Side-chain swaps in a minibinder against an M15 family metallopeptidase

The surface covered by this binder lay on an M15 family metallopeptidase from an Armatimonadota bacterium. It took in a largely nonpolar patch of strands, a nearby tryptophan, a helix bearing charged side chains, and several loops, including the start of the chain. The binder was a 67-residue protein with three helices. All structures and outcomes here are predictions, with no affinity measurements behind them.

Target sequence: MSASKAGLDPEFVKKLNRFEEALAKQDIKVVMTCGYRSLEEQNKLYAKGRTAPGSIVTNARGGYSWHNWGLAADYAFIINGKVTWNGPWDIFGKVAASCGLEWGGGWKKFKDRPHVQWTKGQTLAQMRAAKRARQ

Starting binder sequence: QEVEEEDYLRAAELFERFKEQMTRYEARNRVELPMYEDQQRFRRFLRQKMPHLSDLEIDFLISLLRH

This is the structural model for those sequences.
Amino acid sequence: MSASKAGLDPEFVKKLNRFEEALAKQDIKVVMTCGYRSLEEQNKLYAKGRTAPGSIVTNARGGYSWHNWGLAADYAFIINGKVTWNGPWDIFGKVAASCGLEWGGGWKKFKDRPHVQWTKGQTLAQMRAAKRARQ
Amino acid sequence: QEVEEEDYLRAAELFERFKEQMTRYEARNRVELPMYEDQQRFRRFLRQKMPHLSDLEIDFLISLLRH
């Protein structure tokens, strides 16, 4: 796979592999464009359009994105040998759901069509609380 | 917008190398560069390594890698 799956939860990787295979069975090719994102990297993205120039690209500080916990991944389509975001998102979302993944394109607010995640029934607050207890 | 798959794969590889280089640079110089500086340095890095790409293709690659 093109993007590294390093830093991702091992069970999440298994779900992603099944997801990619299921899409391929429907002749849909994808490439992961983002997986794990460190807290430091997340804070740099958050600063964009606030304390650093550019457009706002996220409303999440470090620890407030499922990418920071290795439980989210973003994708693009490969169509006719080209990487693009213009593709069959409805099928993408359906297949994600069938693999136990939450699809960001189905959210009522702040839709994120490339994004899939697996929260394990936890909240980000619970993830942060558990991390603080270990420190 | 779109890019060839092989150009994406090469840019993704270059991005990982760039991040390692920037981590070492920031540690060596005791600095934390602002996000816009990191993007501009990576943009220049891609232009040098992949001179066949248009500015639009480079910007799209950056969007794909930083989404």

At the outset, the binder's opening loop ran along the target strand carrying K82 and V83. Its first helix met target V31 and T33, its second covered target K44, L45 and K48, and its third leaned on target W85. Each step made one or two swaps in the baseline, meaning the best design so far.

Step 1 combined V3M and L64N, and the predicted outcome was a large loss of binding. Binder V3, in the opening loop, had made a backbone hydrogen bond with target V83, while L64 in the third helix had rested against target T33, V83 and W85. The variant could not be placed reliably on the target. Polar asparagine plausibly suited that patch poorly, but either swap could have been responsible, and both were dropped.

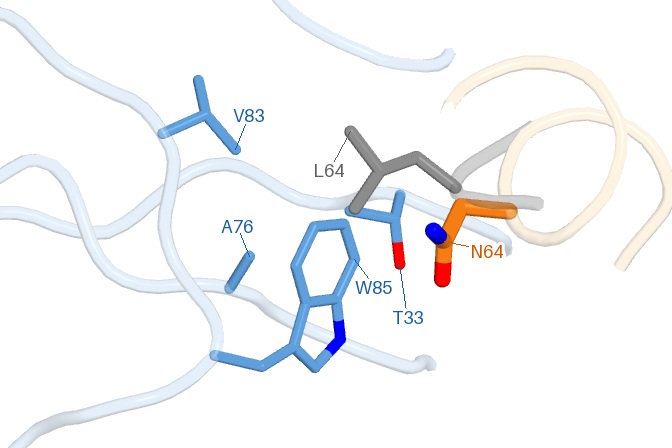
L64N beside target T33, V83 and W85, with the old side chain gray, the new one orange and target residues blue. Only one of the repeated predictions is pictured each time, with dashes for its possible hydrogen bonds; only those that persist from model to model count as bonds in the text.

Step 2 tried V3R alone, which left the baseline by far the better binder in the prediction. Again no dependable bound arrangement emerged, so valine stayed. Although its hydrogen bond to target V83 used only backbone atoms, the side chain evidently mattered. Valine branches close to the backbone and favors an extended chain, which may have held the loop in shape for pairing with the target strand.

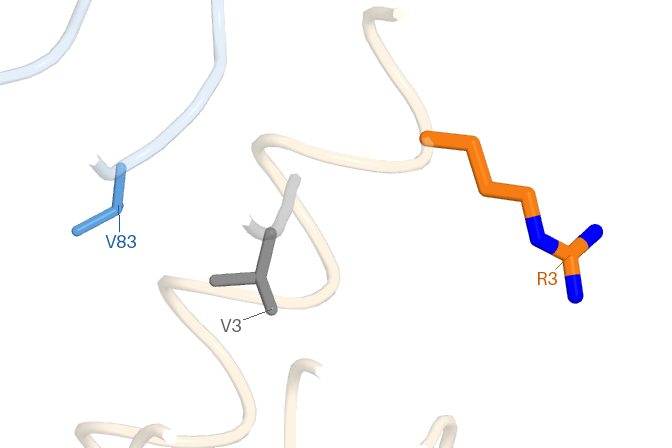
V3R near target V83, with the variant laid onto the earlier design's pose.

Following R66F in step 3, the binder was expected to bind more strongly, and this variant became the baseline. Arginine and phenylalanine alike only grazed target L45 from the third helix. Elsewhere, binder F60 gained contact with target T84, while binder M35 lost target K48 and binder L64 lost target T33 and V83. These shifts did not readily explain the gain.

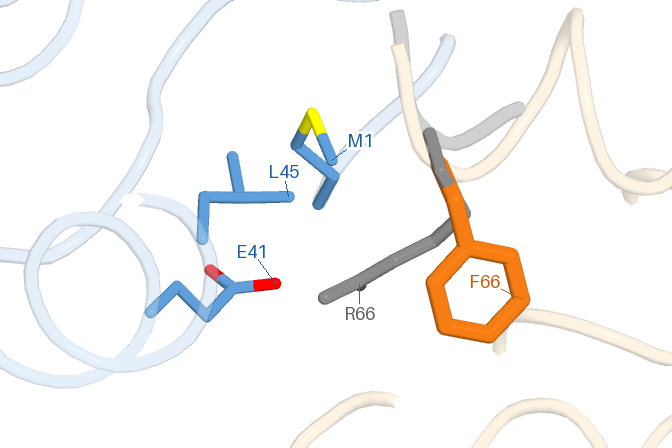
R66F with target M1, E41 and L45.

Relative to that baseline, A12F with K19I in step 4 seemed to disfavor formation of the modelled complex, and neither was kept. In the first helix, A12 had scarcely reached target A3, whereas phenylalanine lay against target A3 and S4. Binder K19 had brushed target M1, S2 and E41, but isoleucine found no steady partner. Crowding by the ring or loss of the lysine's polar tip could have outweighed the added contact.

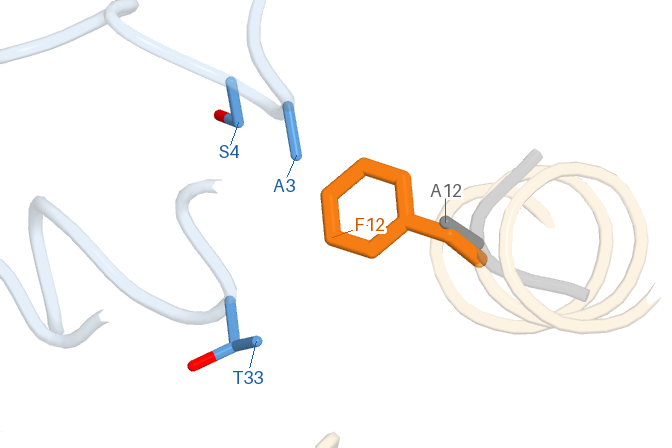
A12F with target A3, S4 and T33.

Step 5 paired E5L with Y8F, and the result was a computed gain in binding. At the start of the first helix, L5 gave up glutamate's salt bridge to target K29, kept its contact with target I78 and backbone bond to G81, and also reached V83. Binder F8 lost tyrosine's hydrogen bond to the backbone of target M32 but still covered V31, T33 and V83. Binder E16 also met target S2, and binder L64 regained target T33. Nonpolar side chains appeared to suit these strands, and both swaps were carried forward.

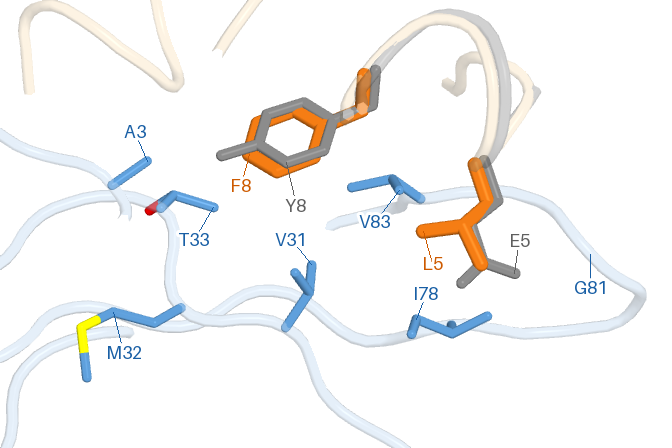
Y8F and E5L among target V31, M32, T33, I78, G81 and V83.

With D38L and S63L in step 6, the baseline was predicted to be outperformed, and the pair was adopted. In the second helix, a salt bridge from D38 to target K44 gave way to leucine packing against the same lysine, whose long hydrocarbon stem can serve as a nonpolar surface. In the third helix, L63 touched target W85 as serine had. Binder F15 and F66 also settled against target M1, and binder E16 formed a hydrogen bond with target S2. This step alone could not divide the credit.

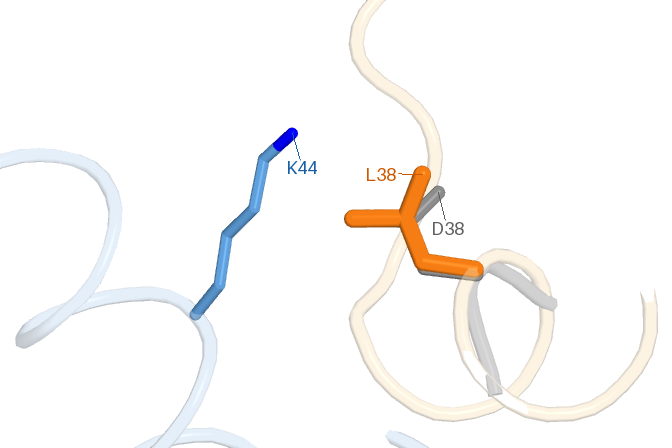
D38L beside target K44.

After L33Q and L38T in step 7, the binder was computed to bind more weakly, so both leucines stayed. Binder L33, in the loop before the second helix, had made a backbone hydrogen bond to target K44, which glutamine hardly reached. The shorter T38 lost its hold on that lysine too, and binder F66 left target M1. Loosening around target K44 was a likely cause.

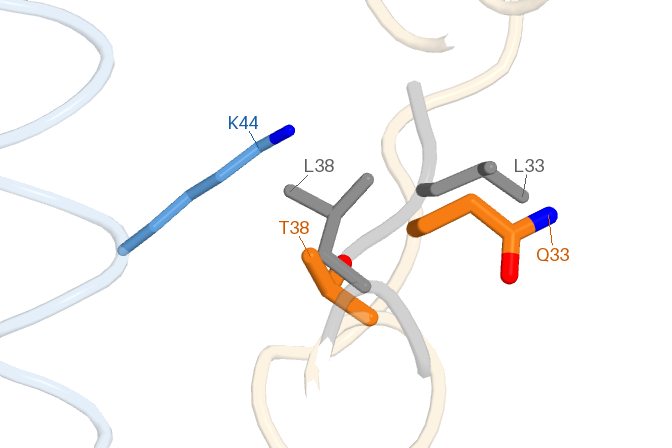
L33Q and L38T beside target K44.

In step 8, P34T and L63S appeared to favor complex formation over the baseline in the prediction, and both were retained. Loop residue T34 sat against target A52, which proline had only skimmed, and neighboring binder M35 recovered target K48. Removing proline's constraint may have let the loop fit more closely. Position 63 returned to serine and still touched target W85, suggesting that leucine had not been needed there.

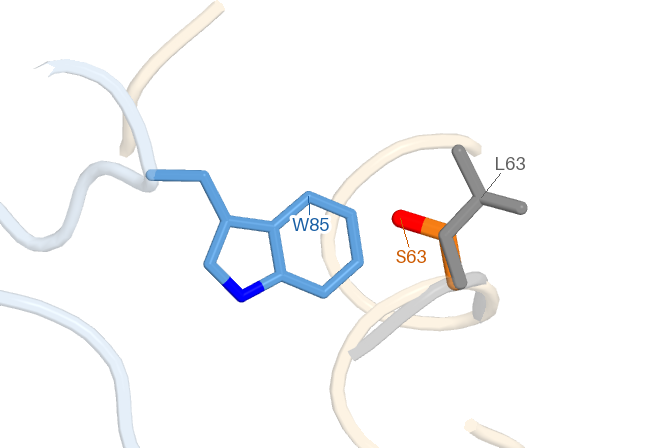
L63S beside target W85.

Step 9 introduced E4D and L38S, with a predicted loss of binding that left the baseline unchanged. In the opening loop, D4 kept the salt bridge to target K82 but lost glutamate's packing against it. Binder S38, like threonine before it, made no lasting contact where leucine had covered target K44. A new backbone hydrogen bond from binder L64 to target T33 apparently did not compensate.

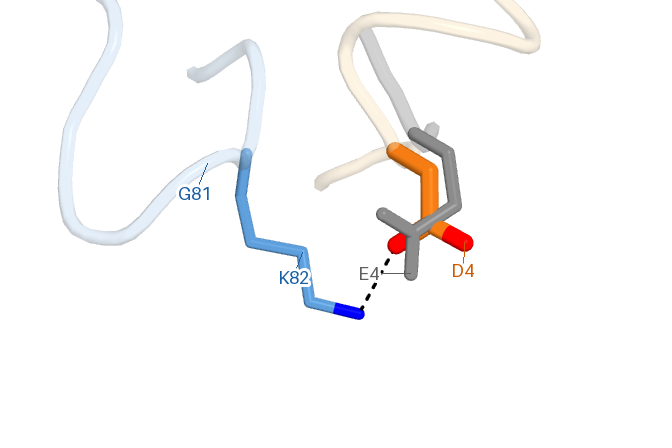
E4D with target G81 and K82.

With E2S and H67R in step 10, the baseline was roughly matched in computed binding and stayed in place. Binder S2 still touched target K82 but lacked glutamate's salt bridge. At the binder's far end, R67 replaced histidine's hydrogen bonds to target D74 and D112 with salt bridges, keeping the backbone bond to target R37 and contact with W85 and P114. Its packing on target D74 lapsed, as did that of binder M35 on target K48. Gains and losses may have cancelled, or each may have been small.

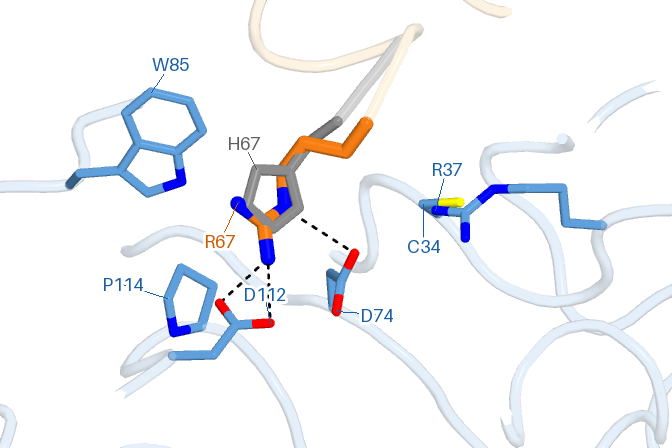
H67R among target R37, D74, W85, D112 and P114.

Following F8I and E16Y in step 11, the binder was predicted to bind far more weakly, and the pair was discarded. In the first helix, F8 had covered target V31, T33 and V83, and E16 had hydrogen-bonded to target S2. No trustworthy placement of the variant was available to show new contacts. Isoleucine may have failed to span the ring's patch, or tyrosine may have crowded the start of the target chain.

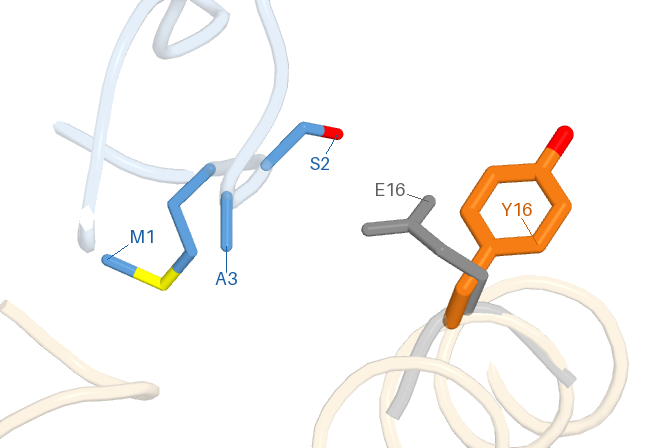
E16Y near target M1, S2 and A3, with the variant laid onto the earlier design's pose.

Against the baseline, F15L and K19N in step 12 seemed to leave modelled complex formation unaffected, and they were not taken up. Binder L15 lay against target M1 as phenylalanine had, so a smaller nonpolar group appeared adequate at this point on the first helix. Binder N19 kept lysine's hydrogen bond to the backbone of target M1 but lost the one to S2. Meanwhile, binder L64 gained a backbone bond to target T33 and contact with V83.

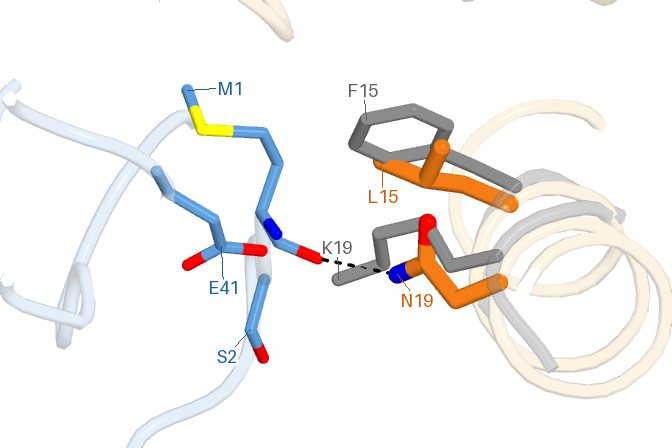
K19N and F15L with target M1, S2 and E41.

Step 13 brought E4H and Y36G, and the outcome was no real change in predicted binding, so the baseline stood. Binder H4 rested on target K82 without glutamate's salt bridge. In the second helix, G36 gave up tyrosine's contact with target P53, and nearby binder E32 slipped off target K44. These interactions therefore seemed to contribute little.

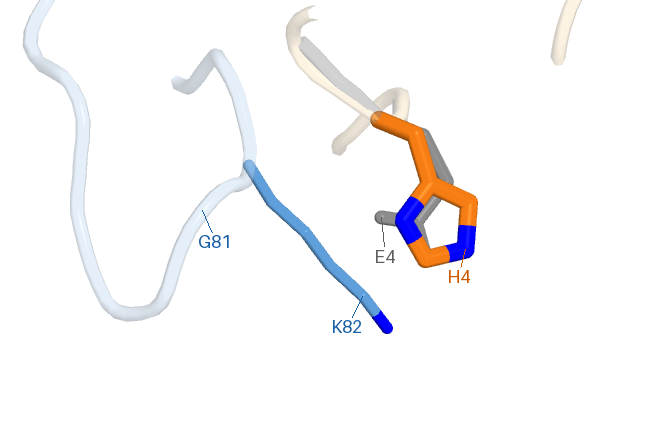
E4H with target G81 and K82.

With F60L and S63N in step 14, the baseline was about equalled as a predicted binder and was kept. In the third helix, F60 had pressed against target T84 and W85, whereas leucine made only glancing contact with target V83 and W85. Binder N63 touched that tryptophan much as serine had. The ring at position 60 appeared dispensable, unless asparagine made up for its loss.

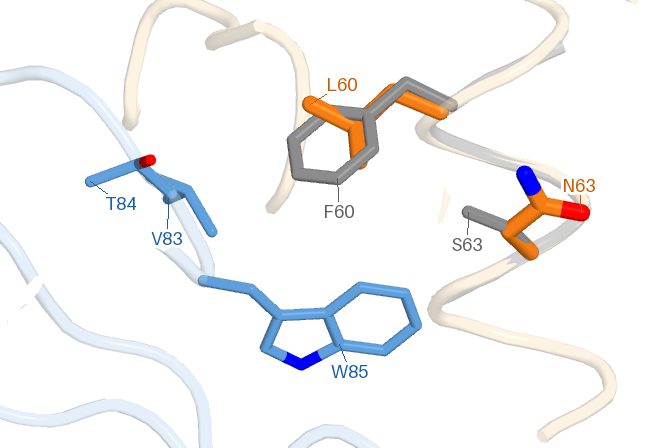
F60L and S63N with target V83, T84 and W85.

After E16D and K19E in step 15, the binder was expected to bind more weakly, and both swaps were set aside. The shorter D16 lost the hydrogen bond to target S2. Binder E19 touched target M1 and still bonded to its backbone, but it too lost target S2 and brought a negative charge close to target E41. Repulsion and lost hydrogen bonds were plausible causes. Farther away, binder E32 and H67 lost packing on target K44 and D74, respectively, while binder L64 gained a backbone bond to target T33.

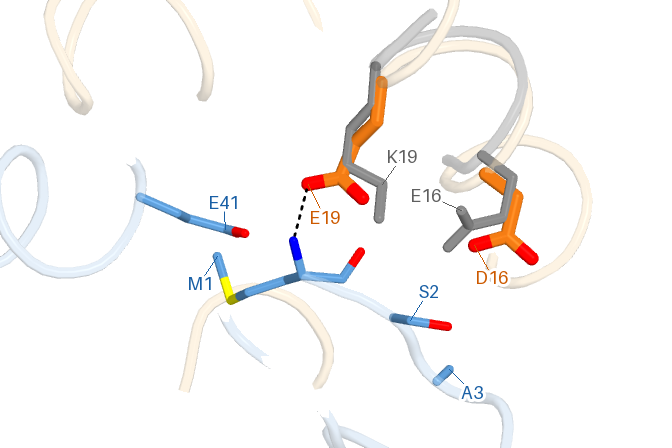
K19E and E16D with target M1, S2, A3 and E41.

Compared with the baseline, F8W and K19H in step 16 seemed to disfavor the computed complex, and neither went forward. Binder W8 kept phenylalanine's partners and added target A3, but binder L5 lost target V83, hinting that the larger ring disturbed its neighbor. Binder H19 kept the bond to the backbone of target M1 and exchanged a hydrogen bond with target S2 for one with E41. The contacts did not settle which swap was costly.

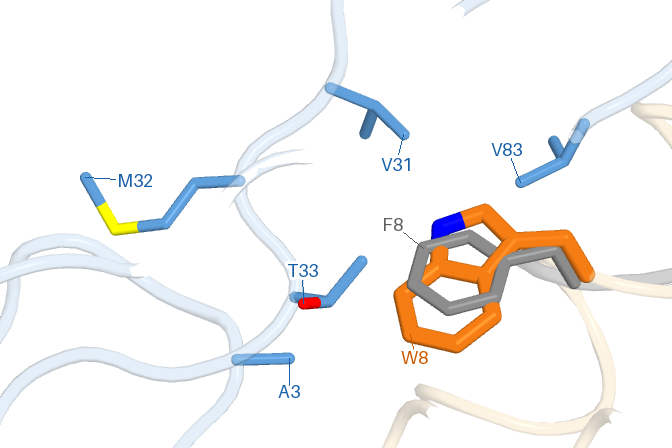
F8W among target A3, V31, T33 and V83.

Step 17 joined V3I to E4D, and predicted binding showed no real change, leaving the baseline as it was. Binder I3, branched near the backbone like valine, preserved the backbone pairing with target V83. Binder D4 again kept only the salt bridge to target K82. Its tolerance here suggested that L38S had been the main liability in step 9.

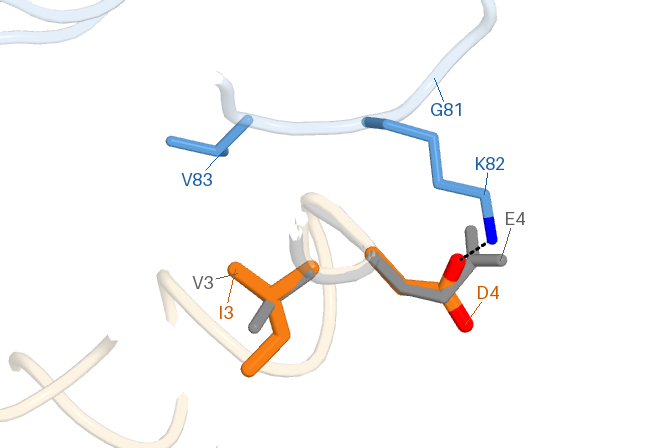
V3I and E4D with target G81, K82 and V83.

The best design overall was the baseline reached in step 8, which ranked far above the start in predicted binding. It carried E5L, Y8F, P34T, D38L and R66F, with position 63 back at serine.

Final binder sequence: QEVELEDFLRAAELFERFKEQMTRYEARNRVELTMYELQQRFRRFLRQKMPHLSDLEIDFLISLLFH

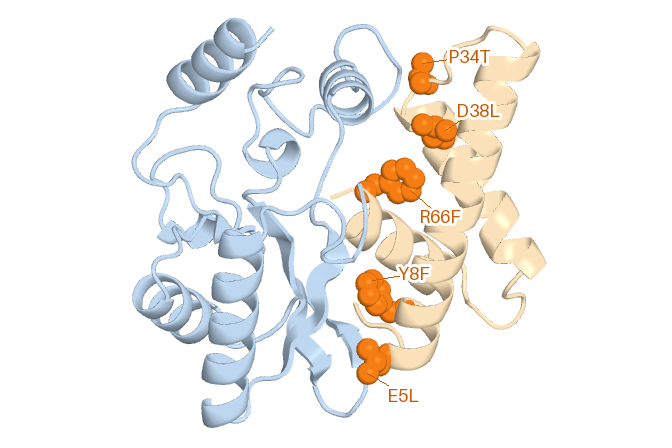
The final complex, with the target pale blue, the binder pale orange and side chains that differ from the start shown as orange spheres.

Taken together, the predictions favored a nonpolar grip on the target's strands: valine or isoleucine at binder position 3 for pairing with target V83, and leucine at 5 with phenylalanine at 8 over target V31, T33, I78 and V83. Around target K44 and A52, they favored leucines at binder positions 33 and 38 and threonine at 34. Near the start of the target chain, they favored a nonpolar residue at binder position 15, glutamate at 16, and lysine or asparagine at 19. Phenylalanine at binder position 66 was the only improvement isolated by a single swap, while binder L64 and H67 completed the cover around target W85.

Binder positions 2, 4, 36, 60, 63 and 67 appeared to tolerate the alternatives tried. The clearest thing to avoid was arginine at position 3. On the less certain evidence of paired swaps, the predictions also argued against methionine at 3, isoleucine or tryptophan at 8, a bulky ring at 12 or 16, small polar residues at 38, polar replacements for the leucines at 33 and 64, and a negative charge at 19 facing target E41.